Side-chain swaps in a minibinder against Bacillus subtilis YuzD

The starting design is a 63-residue helical minibinder that lays its first and third helices against YuzD, a putative disulfide oxidoreductase from Bacillus subtilis. All structures and binding effects described here come from computational prediction, not from experiments.

Target sequence: MMKPVMLSVYGAENVCASCVNMPTAKDTYEWLEAALKRKYPNQPFEMQYIDIHEPPDNEHAKELAEKIRNDEYFYPLVLVEDKIVGEGNPKLKDVYEEMEKHGYTENR

Starting binder sequence: NKLKEEFEMFIRYMKGYPGLGSESEAYKKAKKMFDSAETDEEMNEAIDYAYDAIEEYIERKNQ

This is the structural model for those sequences.
């Protein structure tokens, strides 16, 4: 079994007017989890939700959360390991493409 | 119950987009398929429909 990749969803609650017509970052997290479980049902992965105002104690997450707070990226921001695969409305195609680079295969 | 929880999540996510709200054809069809489903297979068909509709919507919006 390969090592599970970590997917990270960066977001915040009640953040911007431009988000009024979009799912929340938590909704995006839940949707990605469900979609990936259907796509790769026997290939475990890990997920985390990162609040940009309370990032975990590691330098990459702190730097990225700061960049989002400074409007350098649009959120929800989605990463597979350390690679950004989506800003705002993540395209599943882009997420799947990166997952497959890490050895994930549909129908396994 | 797991399939119902999964469908509720997909429907909630769908409603987050203006083009997939409760008045949209995609939302109405997904809801009708699930509400009329009598087997796990039929429930999974409704969930798959919702999943495909969301994916298509996002791809078109990002073109």
């Amino acid at each position: 079994m390969m090592k599970p990749v970590m997917l990270s969803v960066y977001g915040a609650e009640n953040v911007c007017a431009s988000c009024v017509n979009m799912p929340t970052a938590k909704d995006t997290y839940e949707w990605l989890e469900a979609a990936l479980k259907r796509k790769y049902p026997n290939q475990p992965f890990e997920m985390q939700y990162i609040d940009i105002h309370e990032p975990p104690d590691n330098e990459h997450a702190k730097e990225l959360a700061e960049k989002i707070r400074n409007d350098e990226y649009f959120y929800p921001l989605v990463l597979v390991e350390d690679k950004i695969v989506g800003e705002g409305n993540p395209k599943l195609k882009d997420v799947y493409e990166e997952m497959e680079k890490h050895g994930y295969t549909e129908n396994r | 119950n797991k399939l119902k929880e999964e469908f509720e999540m997909f429907i909630r996510y769908m409603k987050g987009y203006p083009g997939l709200g409760s008045e949209s054809e995609a939302y109405k069809k997904a809801k009708k398929m699930f509400d009329s489903a009598e087997t796990d297979e039929e429930m999974n068909e409704a969930i798959d429909y919702a999943y495909d509709a969301i994916e298509e919507y996002i791809e078109r919006k990002n073109q």

On the binder's first helix, M9, F10 and Y13 cover the target helix around W31 and A34, while E6 and R12 form salt bridges with target R38 and E30, respectively. Binder G16, Y17 and P18 meet the target loop from N21 to P23. The third helix runs from target R38, held by binder N44, I47 and D48, to the target stretch from N89 to L92. Each variant is made from the best design so far, called the baseline, and compared with it.

The first variant swaps I to M at position 11, E to A at position 41 and D to R at position 52. None of the original residues touches the target consistently. The result is a predicted loss, and the binder can no longer be placed reliably. Direct contacts do not explain this, though an effect on the binder's own fold or charge is possible.

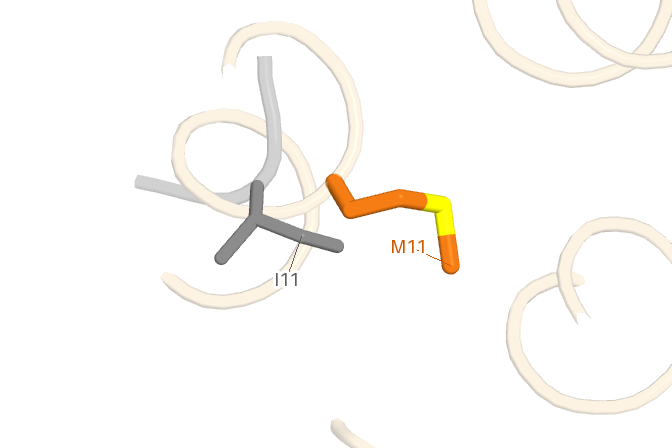
I to M at position 11, with the old side chain gray and the new one orange; target residues, blue in close-ups, are too distant to appear here. Dashes in these pictures mark polar contacts in a single prediction; the discussion ignores those that don't recur across predictions.

Next comes G to R at position 16, where the glycine backbone hydrogen bonds to the backbone of target M22. This swap is predicted to impair binding. Arginine reaches target P23 and forms a salt bridge with D27, but the backbone bond disappears, as does the bond from binder Y17 to target N89. Glycine probably permits a close approach that is worth more than the added charge pair.

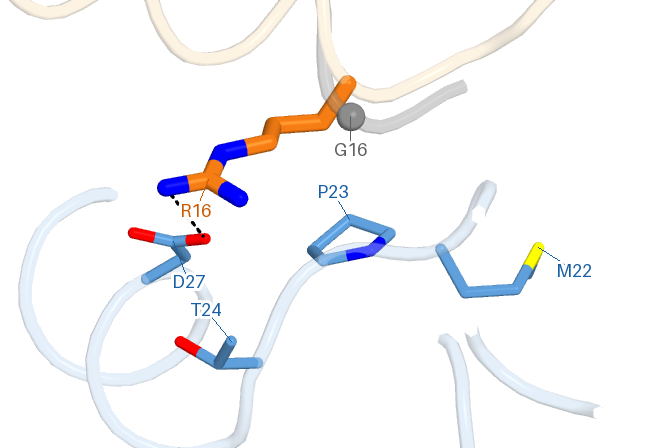
G to R at position 16, beside target M22, P23, T24 and D27.

Swapping E to M at position 6 replaces a salt-bridge partner of target R38. It is predicted to destabilize the complex, and no dependable pose emerges. A polar side chain may suit the surroundings of this arginine better than a hydrophobic one.

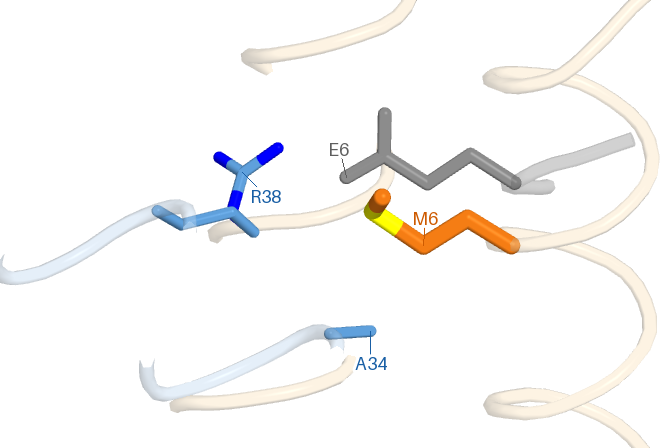
E to M at position 6, with target A34 and R38.

Another variant combines Y to L at position 13, G to W at position 16 and E to V at position 55. In the baseline, Y13 nestles among target P23, D27, T28 and W31, G16 bonds to target M22, and E55 rests on target L92. The combination brings a predicted loss. Its placement is uncertain, and the cost cannot be assigned to any one swap.

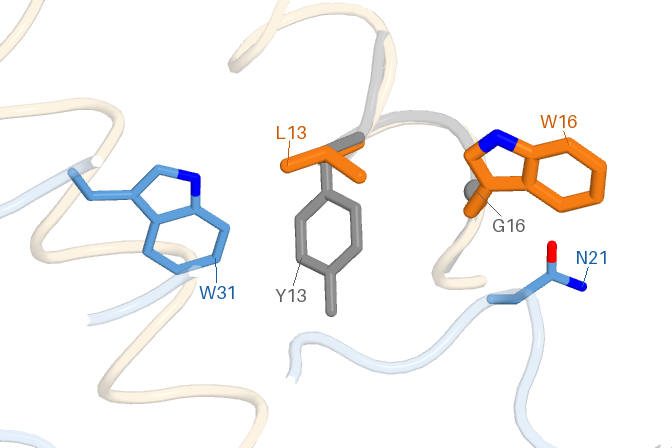
Y to L at position 13 and G to W at position 16, near target N21 and W31, with the old binder overlaid on the new pose.

In the loop after the first helix, Y to V at position 17 replaces a ring that touches target P23 and N89 and hydrogen bonds to the latter. The swap is predicted to improve binding, and this variant becomes the baseline. Valine keeps only the P23 contact. Elsewhere, binder F10 gains contact with target A35 and R38, and binder E6 settles against R38, although binder M9 leaves target W31. A smaller loop residue may let the first helix seat better.

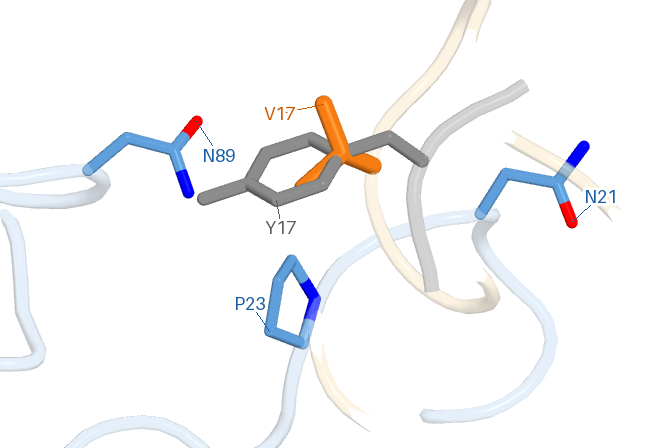
Y to V at position 17, with target N21, P23 and N89.

With V17 in place, the next variant swaps F to I at position 10, R to P at position 12 and G to I at position 16. F10 lies against target W31, A34, A35 and R38, R12 meets target D27 and E30, and G16 bonds to target M22. A large predicted loss follows, with no trustworthy pose. Proline tends to break helices and isoleucine could crowd the glycine site, but their effects are not separated here.

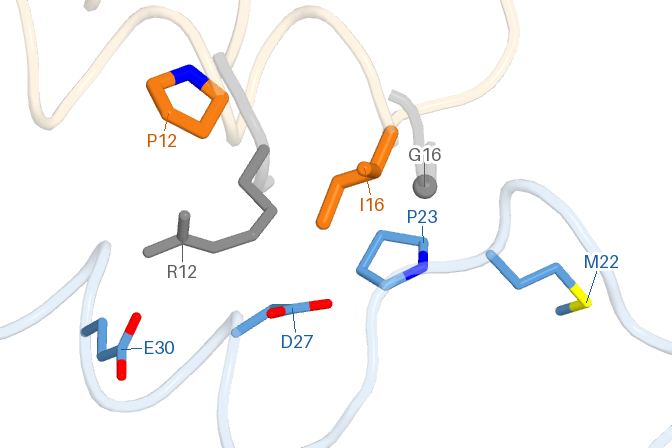
G to I at position 16 and R to P at position 12, with target M22, P23, D27 and E30.

On the third helix, Y to W at position 51 accompanies E to V at position 55 and E to Y at position 59. Y51 contacts target A35 and L92 and hydrogen bonds to target Y96, while E55 grazes target L92 and E59 grazes target K91 and K93. Together the swaps are predicted to destabilize the complex severely. The binding geometry is unresolved, so the removal of acids near those lysines is only one possible cause.

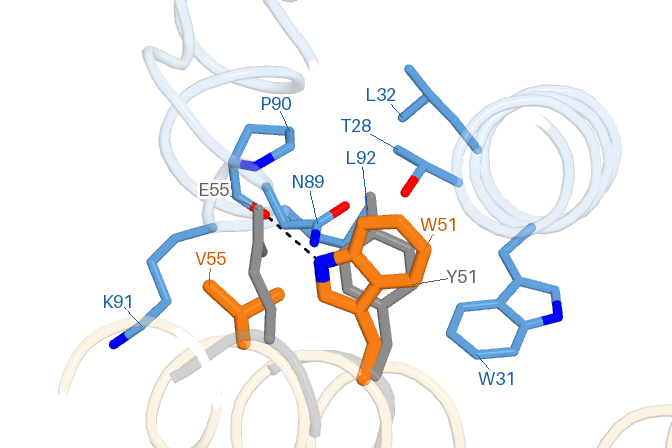
Y to W at position 51 and E to V at position 55, near target W31 and N89 to L92, with the old binder overlaid on the new pose.

R to D at position 12 reverses the charge of a residue that leans on target D27 and pairs with E30. The outcome is a predicted loss. Aspartate finds no lasting contact, and the binder shifts, moving its M9 from target E30 and A34 to W31. Repulsion from the target's acidic patch is the likely reason.

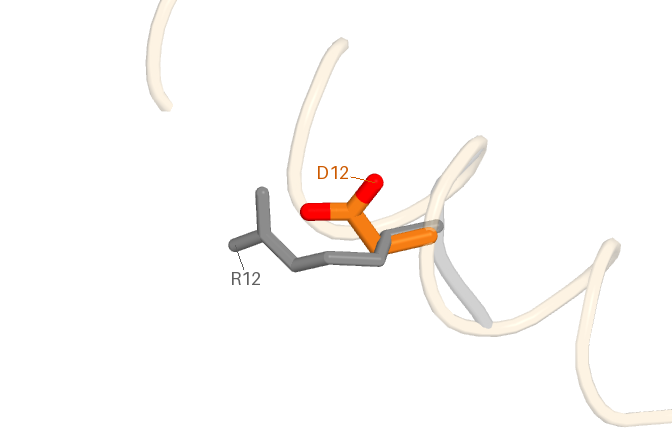
R to D at position 12, with the old binder overlaid on the new pose and no target residue near enough to draw.

E to D at position 59 shortens a side chain that only brushes target K91 and K93. Predicted binding is essentially unchanged, so the baseline stays. Aspartate still skims K91, and binder N62 gains a hydrogen bond to the backbone of target N89. Side-chain length seems to matter little at this edge.

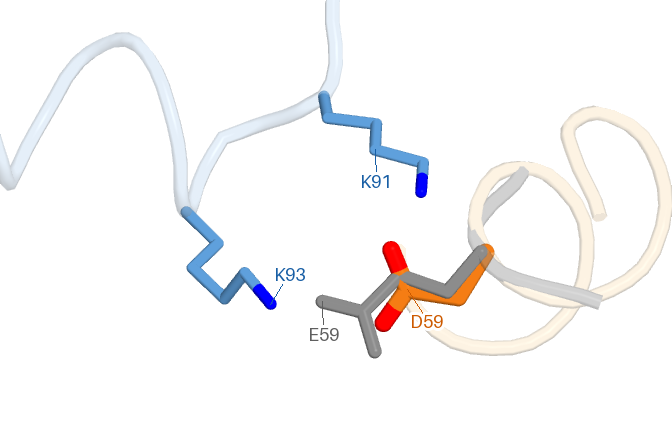
E to D at position 59, with target K91 and K93.

Y to F at position 13 removes the hydroxyl from a tyrosine that, in the current baseline, hydrogen bonds to target N89 and lies among P23, D27, T28 and W31. The change is predicted to impair binding. Phenylalanine preserves the ring contacts but loses the hydrogen bond, and binder E6, M9 and R12 each give up some packing. The hydroxyl probably helps hold the first helix in position.

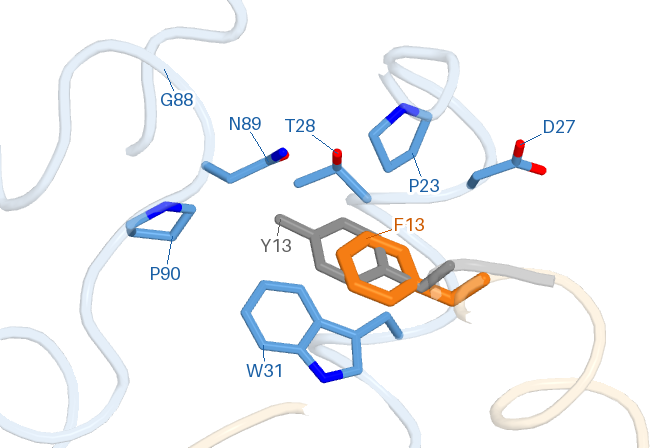
Y to F at position 13, among target P23, D27, T28, W31 and N89.

R to K at position 12 offers target D27 and E30 a different basic partner. This is predicted to be roughly neutral, and arginine is retained. Lysine forms salt bridges with both acids. Set beside the aspartate variant, this suggests that positive charge matters more here than the exact shape.

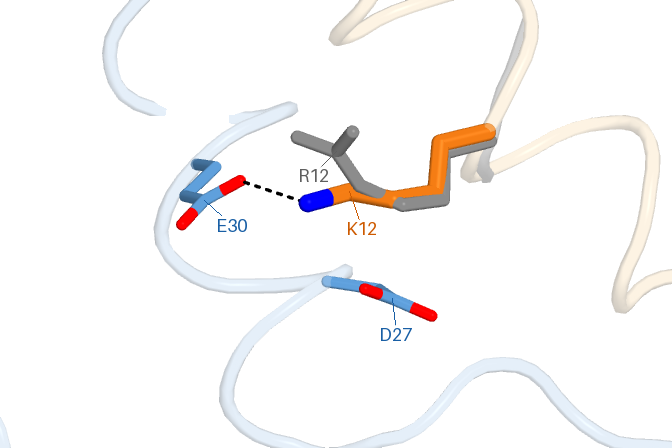
R to K at position 12, facing target D27 and E30.

I to Y at position 54 enlarges a residue that rests on target W31. The prediction hardly moves, and the swap is not kept. Tyrosine holds W31, reaches target N89 and P90, and hydrogen bonds to the P90 backbone. Meanwhile binder M9 and F10 lose target A34, so rearrangements elsewhere may offset the new contacts.

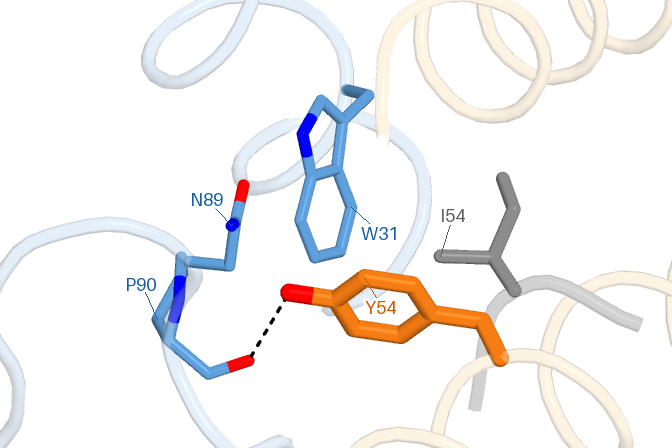
I to Y at position 54, with target W31, N89 and P90.

D to Q at position 48 neutralizes a residue that forms a salt bridge with target R38. There is no clear predicted gain or loss, and aspartate stays. Glutamine makes only glancing contact with R38. This bridge appears dispensable, perhaps because binder E6 also pairs with that arginine.

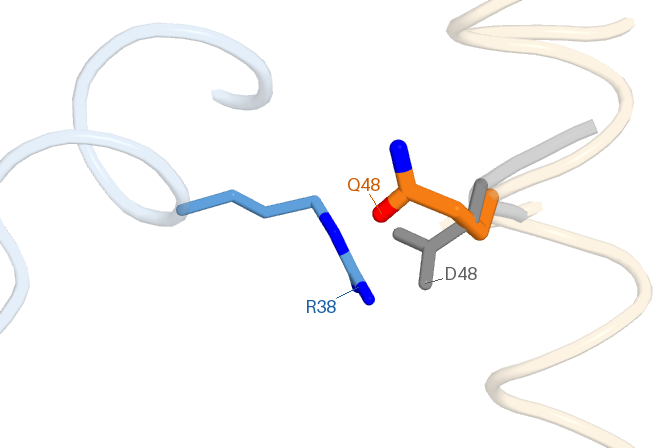
D to Q at position 48, beside target R38.

E to W at position 55 puts a large aromatic group where glutamate lightly touches target L92. It is predicted to impair binding greatly. The binder adopts a different pose, with the tryptophan against target P23, T28 and N89. These are the partners of binder Y13 in the baseline, so the new ring may favor a competing, poorer arrangement.

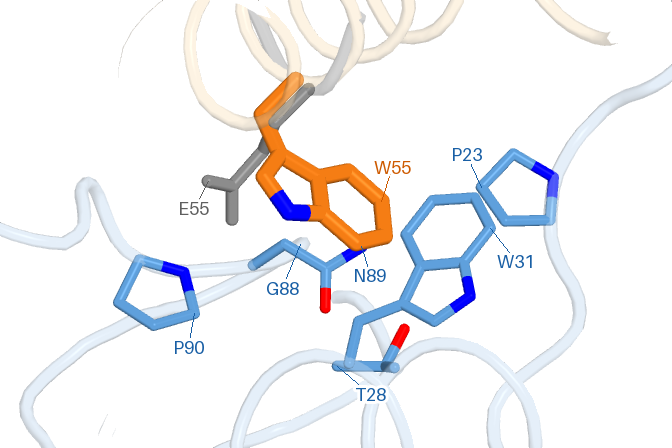
E to W at position 55, near target P23, T28, W31 and N89, with the old binder overlaid on the new pose.

G to M at position 16 adds a flexible side chain at the backbone bond to target M22. The predicted loss is large, and the binder finds no convincing position. Since both arginine and methionine fare poorly as single swaps, a lack of room is a likelier explanation than charge.

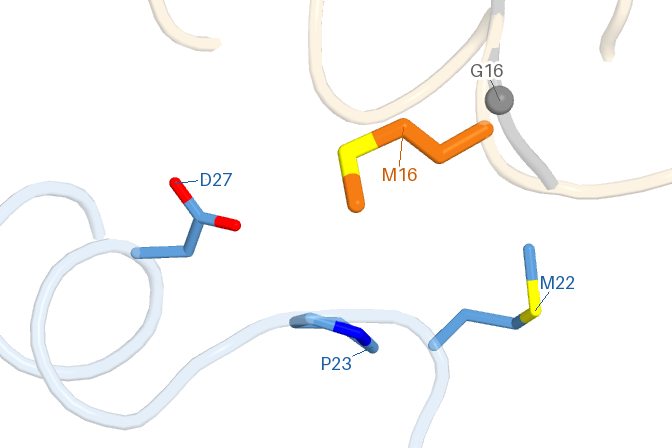
G to M at position 16, near target M22, P23 and D27, with the old binder overlaid on the new pose.

F to N at position 10 trades a ring touching target W31, A34, A35 and R38 for a small amide. Predicted binding stays about level, leaving the baseline as it is. Asparagine hydrogen bonds to W31, and binder M9 and Y51 move against that same target residue, which may compensate for the missing ring.

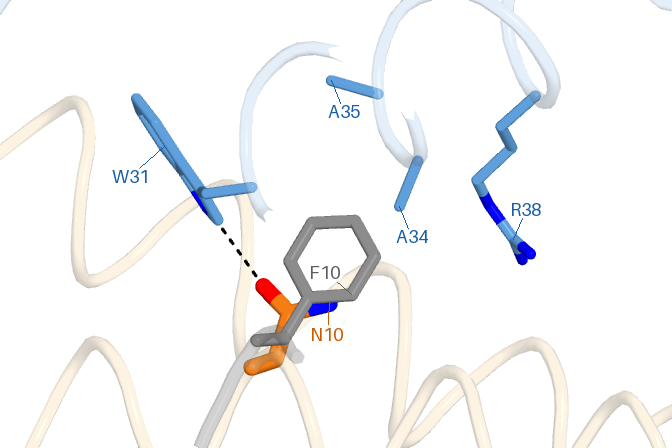
F to N at position 10, with target W31, A34, A35 and R38.

A further variant swaps E to Q at position 6, F to Y at position 10 and Y to E at position 51. E6 pairs with target R38, F10 covers target W31, A34, A35 and R38, and Y51 meets target A35, L92 and Y96. The set is predicted to stabilize the complex, and all three swaps join the baseline. Q6 lies against A34 and R38 and hydrogen bonds to the arginine, Y10 keeps the old ring's partners, and E51 retains only L92. Moving an acid from the first helix to the third may suit this basic part of the target, but the contacts offer no clear explanation and no single swap can be credited.

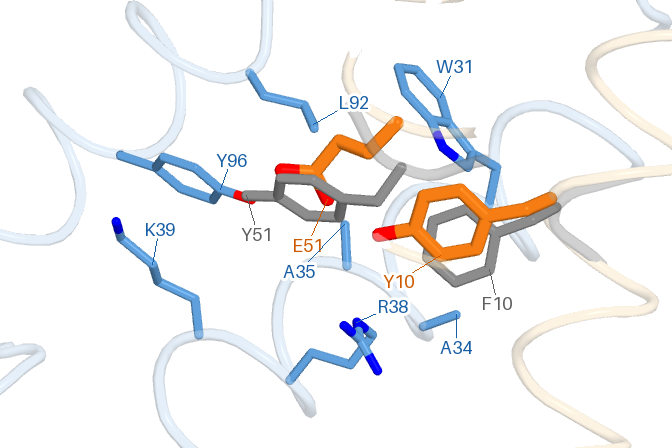
F to Y at position 10 and Y to E at position 51, with target W31, A34, A35, R38, L92 and Y96.

E to D at position 55 shortens a residue that now touches target L92 and hydrogen bonds to its backbone. The result is a slight predicted gain, and the swap is kept. Aspartate sits against target K91 and L92 and bonds to the backbones of both L92 and K93. Binder E51 gains a salt bridge to target R38 and a hydrogen bond to target Y96, while binder Q6 loses its bond to R38 and Y10 sheds some packing. The shorter acid probably fits well against the exposed backbone NH groups at the start of this target helix.

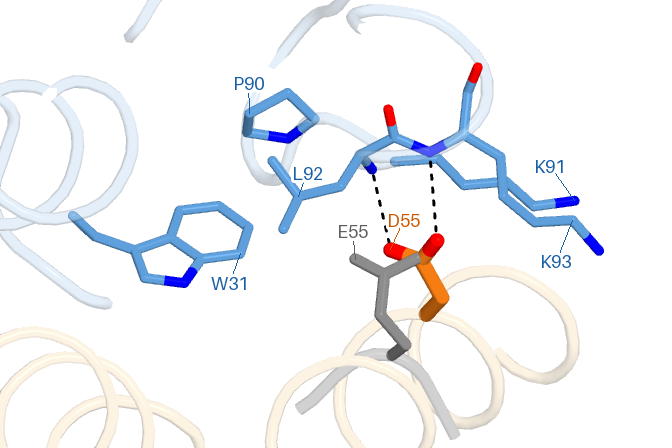
E to D at position 55, with target W31, P90, K91, L92 and K93.

This last variant is the best overall. It carries Q6, Y10, V17, E51 and D55, which together amount to a large predicted gain over the starting design, although confidence in the modelled interface is only moderate.

Final binder sequence: NKLKEQFEMYIRYMKGVPGLGSESEAYKKAKKMFDSAETDEEMNEAIDYAEDAIDEYIERKNQ

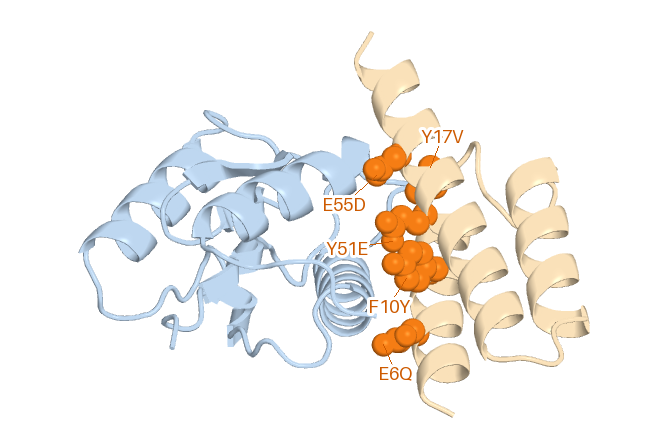
The final complex, with the target pale blue, the binder pale orange and side chains that differ from the start as orange spheres.

Along the binder's first helix and loop, the predictions favor glycine at position 16 for the backbone bond to target M22, and tyrosine at 13, with its ring on target W31 and its hydroxyl at N89. They also favor a compact valine at 17 against target P23, and arginine or lysine at 12 facing target D27 and E30. Position 6 seems to prefer a polar residue beside target R38. Position 10 covers target W31 with a ring in the best design, but tolerates asparagine in an earlier baseline.

On the third helix, the predictions slightly prefer aspartate to glutamate at 55, against the backbone of target L92 and K93. Glutamate at 51 links target R38 and Y96, though its benefit is seen only together with Q6 and Y10. Positions 48, 54 and 59 accept the alternatives tried. The changes to avoid, according to the predictions, are bulk at 16, an acid at 12, removal of the hydroxyl at 13, methionine at 6 and tryptophan at 55.